# A nanobody against a DUF306 domain-containing protein

The nanobody covers a surface made mostly of β-strands on its target, a DUF306 domain-containing protein from Pseudomonadota. Hydrophobic patches there lie among acidic and polar side chains. Nothing here has been measured: structures and outcomes alike are computational predictions.

Target sequence: MDFQSFLANGQVSVAFGTTYEALPEGFKTIRRHDIDKASGAFALYPDGIELLFEDGRLCLVQYEIARLGTLRLAGNIITGRTSLQDFKGYLDALRISYTECTQDDQQILVTTQHVKIYFENGMFATALKSW

Starting nanobody: ELQLVESGGGLVQAGGSLTVSCAASGRISGLYLVGWSRQAPGKERELVAGITKRGYALYADSVKGRFTISRDNAKNTLYLQMNSLKPEDTAMYYCAASKESLWYALSTDDADYWGQGTQVTVSG

The predicted pose of the binder on its target:
Amino acid sequence: MDFQSFLANGQVSVAFGTTYEALPEGFKTIRRHDIDKASGAFALYPDGIELLFEDGRLCLVQYEIARLGTLRLAGNIITGRTSLQDFKGYLDALRISYTECTQDDQQILVTTQHVKIYFENGMFATALKSW
Amino acid sequence: ELQLVESGGGLVQAGGSLTVSCAASGRISGLYLVGWSRQAPGKERELVAGITKRGYALYADSVKGRFTISRDNAKNTLYLQMNSLKPEDTAMYYCAASKESLWYALSTDDADYWGQGTQVTVSG
Repeated sequence: MDFQSFLANGQVSVAFGTTYEALPEGFKTIRRHDIDKASGAFALYPDGIELLFEDGRLCLVQYEIARLGTLRLAGNIITGRTSLQDFKGYLDALRISYTECTQDDQQILVTTQHVKIYFENGMFATALKSW
Repeated sequence: ELQLVESGGGLVQAGGSLTVSCAASGRISGLYLVGWSRQAPGKERELVAGITKRGYALYADSVKGRFTISRDNAKNTLYLQMNSLKPEDTAMYYCAASKESLWYALSTDDADYWGQGTQVTVSG
């Protein structure tokens, strides 16, 4: 599941709202981490990418750099030391539109596809979208 | 070491409301996931609600629509607003926190920090 495509399009290879049963068979061999079986809350971590299911349906996709180590964007390597300013430059080079805000001491870029990109102490931490 | 202290528990009538709080002795802004679990006598501990530092919240099915979790990173405090309380909500409520973004840490007792609990009793 490609990081640049996620930022640009707000989606991965599986659609939000997809049930576990409807997932491609390759996902069903991935360890399932049950959180609350009664509500159907669980997570999968294909290649370290978090897929969170609520009510049995995909509701959150997250690329957390501490778990992933490195990512690629605009031909550049992205790490937990990538600055907010450099990240903005990569988004601009890709013509990915965004707004900037601050919440609870976190700097956030929000793409037009509703991907939220969080920075802590000016350094990239995670990119996520919830449904 | 971070200390978590719950408060606000007590006795309340069915249909009533109660807010429980969890004060941390240090900054919770470095904690990815914080939440509430509960344990009734003779039952296993269960997740009630969790919230990430990004504001994403999860609820147990039994409390959806009635309970609201929030975190105030500036005040190092976690809140659980409980509305439309039922006798089955009677339990010891525990605050918990994890440095990792692994949701199951709250439901499997794998959280990094736990409070001592506050009792909520709902009489009907």

Numbering is sequential along each chain and follows no antibody scheme. Each mutant is made from, and compared with, the template: the best nanobody so far.

## CDR3 and its nonpolar contacts

Will Y104F let the binder engage the target more strongly? No, predicted binding is about the same, and the template stays. Binder Tyr104 and its replacement both rest against target His33, suggesting that the hydroxyl adds little.

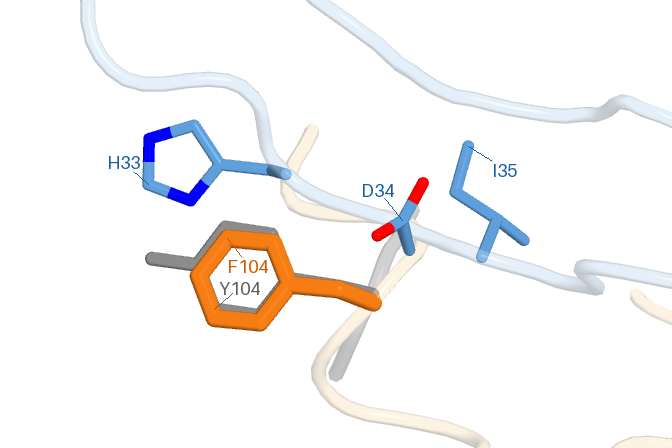
Y104F beside target His33 and Ile35, with the old side chain gray, the new one orange and target residues blue. Dashes in these pictures mark polar contacts in a single prediction; the description keeps to bonds found in a majority of the models.

What is the verdict on L102V with W103R? Unfavourable, with weaker predicted binding. In the template, binder Leu102 touches target Tyr45, and binder Trp103 covers target Ile35 and Leu52. The mutant cannot be placed reliably. A charge probably suits that hydrophobic patch poorly, although either substitution could be responsible.

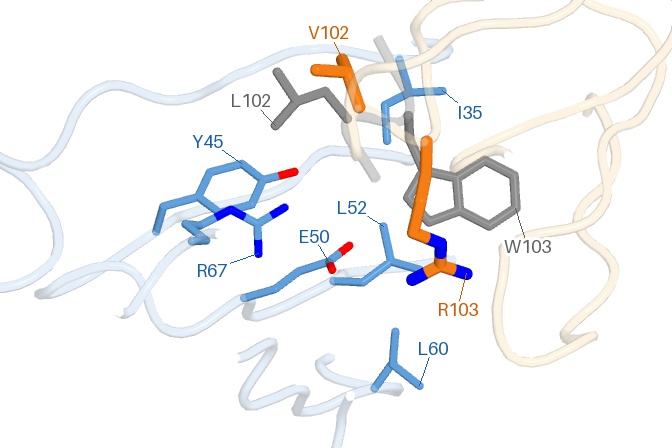
L102V and W103R laid onto the template's pose, near target Ile35, Tyr45 and Leu52.

## CDR2 against the strands

Does R54Y make a better or a worse binder? A better one, as modelled, and it becomes the template. Binder Arg54 forms a salt bridge to target Glu120, hydrogen-bonds to Gln106 and touches Tyr118 and Leu128. Tyrosine hydrogen-bonds to target Glu120 and lies against Gln106, Tyr118, Thr126 and Leu128. Broader packing with a polar link retained may outweigh the lost charge pair.

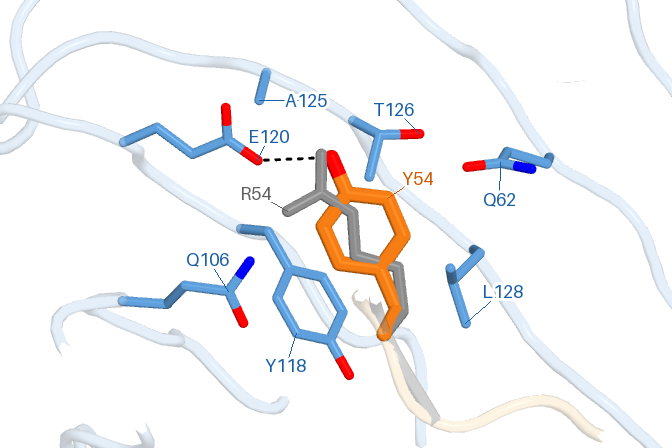
R54Y among target Gln106, Tyr118, Glu120 and Thr126.

Would Y56F outcompete the template for the target? No, it is predicted to lose. Phenylalanine keeps the contacts with target Leu52, Leu60 and Ser130, but gives up tyrosine's packing and hydrogen bond with target Glu54. That carboxylate seems to need a polar partner.

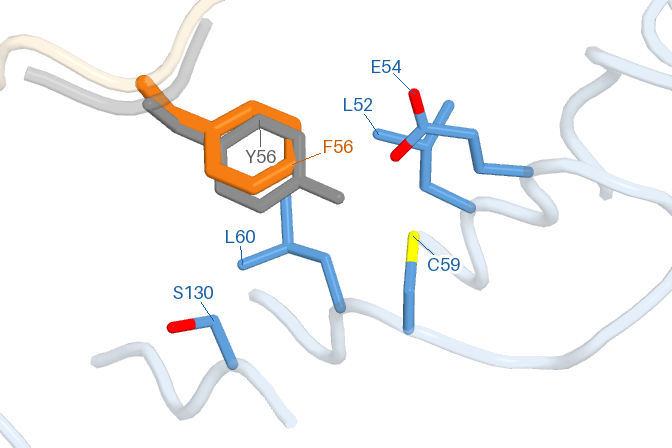
Y56F near target Leu52, Glu54 and Leu60.

## CDR1 and the neighbouring loops

Is G30S with L102R worth synthesizing for tighter binding? Likely so: predicted binding improves, and both substitutions join the template. Binder position 30 has no lasting target contact, and position 102 only grazes target Tyr45 and Arg67, before and after. Elsewhere, binder Ser101 gains a hydrogen bond to target Glu50, but the substituted residues' own contacts do not explain the improvement.

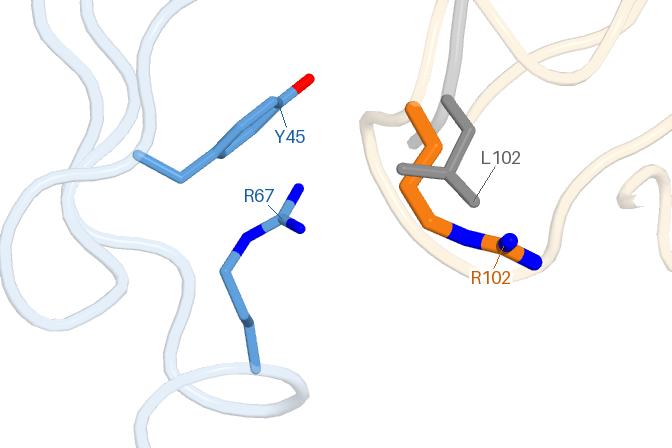
L102R beside target Tyr45 and Arg67.

Will Y32D with L58V strengthen the binder's hold? No, predicted binding is far weaker. Binder Tyr32 hydrogen-bonds to target Gln62, whereas aspartate loses that bond and brings a negative charge near target Glu64. Binder Leu58 sits against target Ile35, Leu52 and Glu54, while the shorter valine merely brushes the last two. Repulsion and lost packing may both contribute.

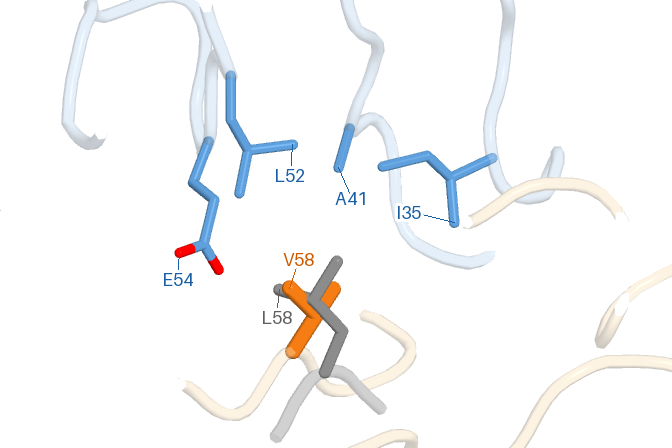
L58V near target Ile35, Leu52 and Glu54.

How does L31M with Y32G fare? Unfavourably, with weaker computed binding. Neither leucine nor methionine at binder position 31 holds a target contact. Glycine removes the ring and hydroxyl that meet target Gln62, making Y32G the likelier cause, though the pair does not isolate it.

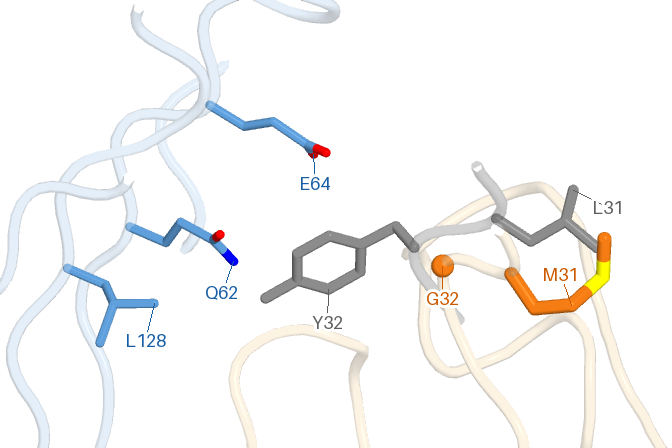
L31M and Y32G with target Gln62, Glu64 and Leu128.

Is the binder better or worse with Y54F and S101Y? Worse, by prediction. Binder Phe54 still lies against target Tyr118 but cannot hydrogen-bond to Glu120. Binder Tyr101 keeps serine's bond to target Glu50 while losing the backbone hydrogen bonds with Tyr45, Glu64 and Arg67. The pose also shifts, so the loss is hard to apportion.

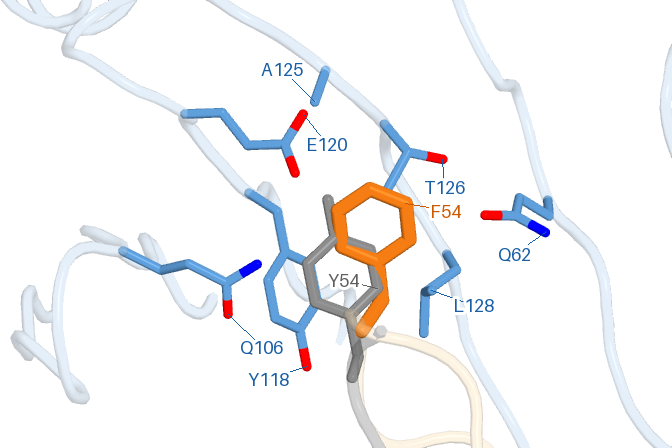
Y54F among target Tyr118, Glu120, Ala125 and Thr126.

Would Y32W beat the template to the target? No, it is expected to bind less well. Tryptophan hydrogen-bonds to target Glu64 in place of Gln62, and binder Ser101 loses several hydrogen bonds. The larger ring may unsettle this polar network.

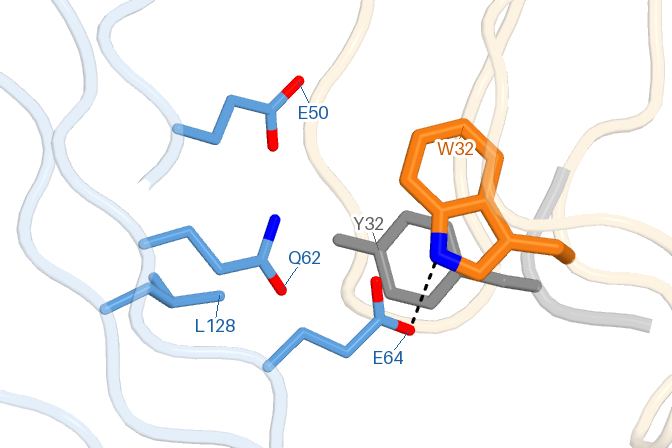
Y32W near target Glu50, Gln62 and Glu64.

Is Y32S with S101N worth making? No, its predicted binding is weaker. Binder Ser32 loses tyrosine's contact with target Gln62. Binder Asn101 retains hydrogen bonds with target Glu50 and Arg67, but not with Tyr45 or Glu64. Polarity alone appears insufficient for this pair of positions.

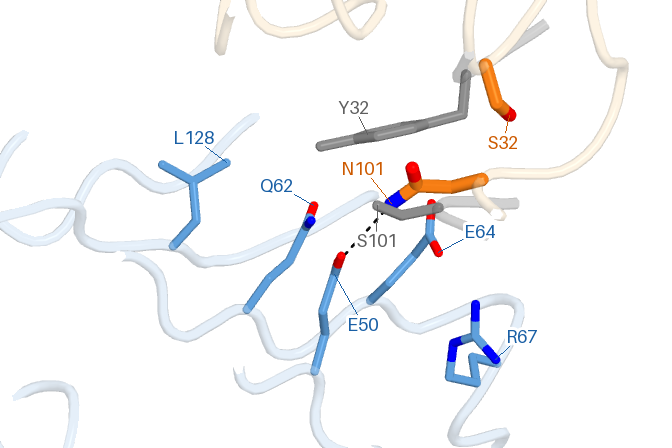
Y32S and S101N with target Glu50, Gln62, Glu64 and Arg67.

## Around target Glu54 and Glu120

Will Y54H with L58N engage the target more strongly? No, much less strongly in the prediction. The substitutions replace the tyrosine that bonds to target Glu120 and the leucine that covers target Ile35 and Leu52. Losing hydrophobic surface is a plausible cause, but without a dependable pose the new contacts are unknown.

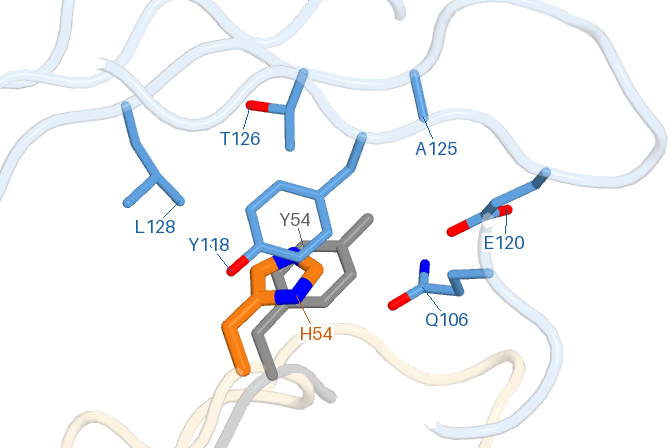
Y54H with target Gln106, Tyr118 and Glu120.

What is the verdict on T52S with Y56R? Favourable: modelled binding improves, and this mutant becomes the template. Binder position 52 makes no persistent target contact either way. Binder Arg56 preserves tyrosine's packing against target Leu52 and Leu60 and turns the hydrogen bond with target Glu54 into a salt bridge. A long chain with a positive tip plausibly suits this site, though T52S may also contribute.

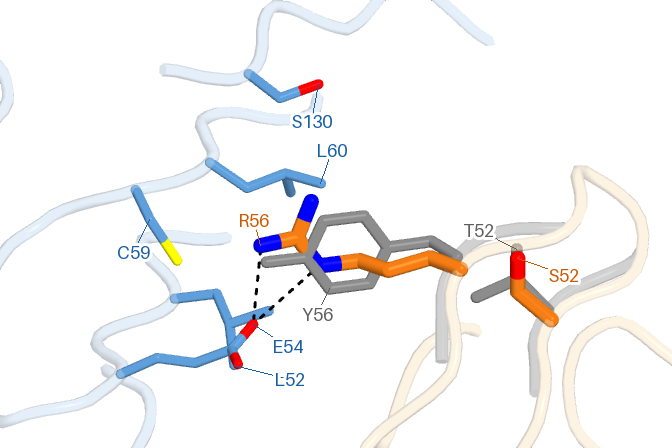
T52S and Y56R with target Leu52, Glu54 and Leu60.

Do Y32H and Y54W make a better or a worse binder? A far worse one, as computed. Binder His32 hydrogen-bonds to target Glu64 instead of Gln62. Binder Trp54 touches more of the target than tyrosine does, but trades the hydrogen bond with target Glu120 for one with Gln62. Wider contact apparently cannot make up for the changed polar partners.

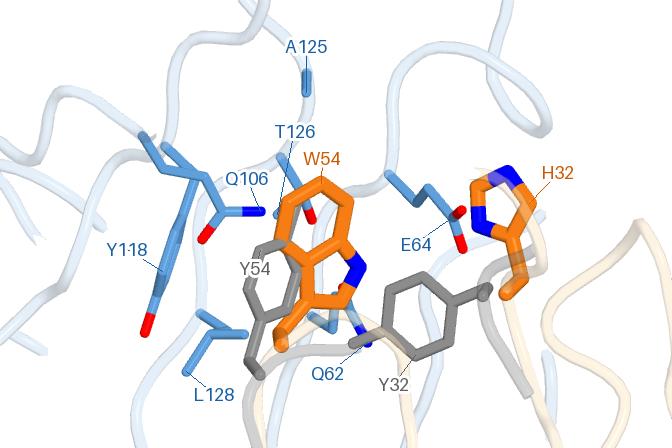
Y32H and Y54W among target Gln62, Glu64, Gln106 and Tyr118.

Would K53Y with R102Y outcompete the template? No, it is predicted to lose by a wide margin, and its pose is uncertain. In the template, binder Lys53 forms a salt bridge with target Glu120, while binder Arg102 sits near the similarly charged target Arg67. Losing the bridge may cost more than relieving the repulsion saves.

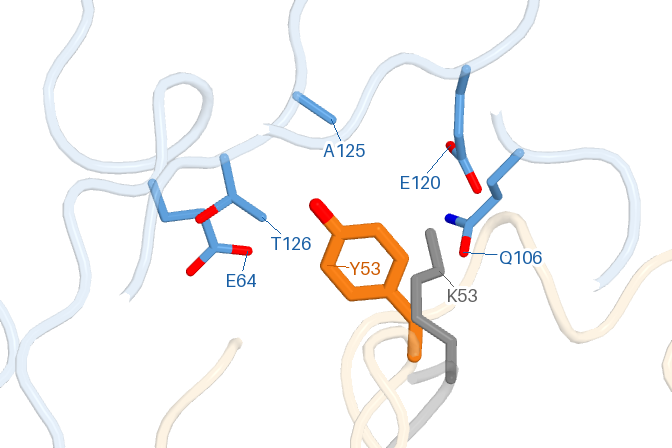
K53Y with target Gln106 and Glu120.

## CDR3 around target Tyr45

Is Y104N worth synthesizing for tighter binding? No, it is expected to bind far worse. Binder Tyr104 now rests against target His33 and Tyr45, and asparagine leaves both for Ile35. Since phenylalanine is tolerated in the starting design, the aromatic ring seems to be what matters.

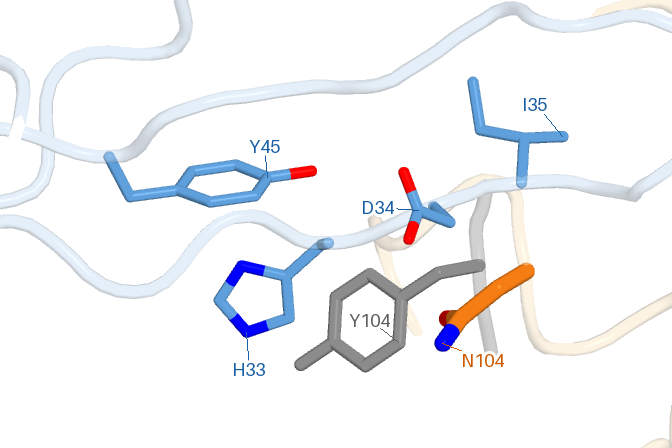
Y104N near target His33, Ile35 and Tyr45.

Will S101Y alone strengthen engagement? No, predicted binding falls sharply. Of serine's hydrogen bonds with target Tyr45, Glu50, Glu64 and Arg67, tyrosine keeps only the last. Binder Tyr32 also loses its hold on target Gln62, suggesting that a bulky ring crowds this polar site.

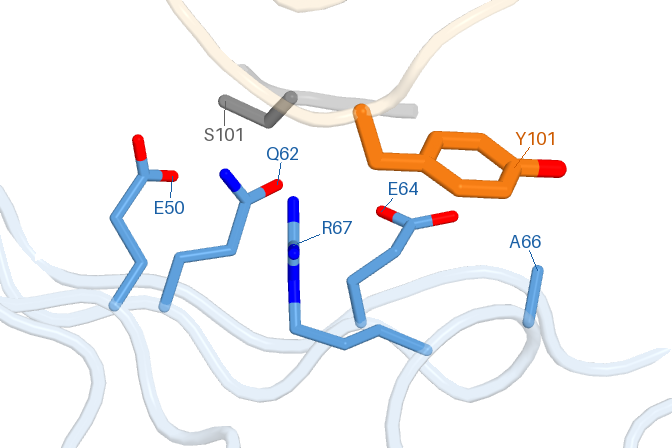
S101Y among target Glu50, Gln62, Glu64 and Arg67.

## The whole interface

The best design carries G30S, T52S, R54Y, Y56R and L102R. It is predicted to bind far better than the starting nanobody, with a confidently modelled interface.

Its sequence: ELQLVESGGGLVQAGGSLTVSCAASGRISSLYLVGWSRQAPGKERELVAGISKYGRALYADSVKGRFTISRDNAKNTLYLQMNSLKPEDTAMYYCAASKESRWYALSTDDADYWGQGTQVTVSG

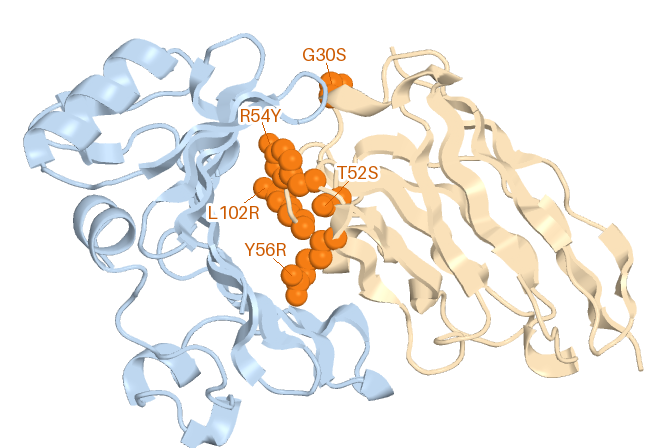
The final complex, with the target pale blue, the binder pale orange and side chains that differ from the start as orange spheres.

In the binder's CDR2, the predictions favor side chains that both pack and partner a glutamate: tyrosine at 54 for target Glu120, and a hydrogen-bond donor at 56, arginine in the best design, for target Glu54. Binder Lys53 supplies another salt bridge, and binder Leu58 and Trp103 cover the hydrophobic patch around target Ile35, although these three are tested only in paired substitutions.

In the binder's other loops, the predictions favor tyrosine at 32 to reach target Gln62, a small serine at 101 for its hydrogen-bond network, and an aromatic ring at 104 against target His33. They argue against bulk at 101, replacing the tyrosine at 32 and removing the polar tip at 56, and more tentatively against polar or charged side chains at 58 and 103.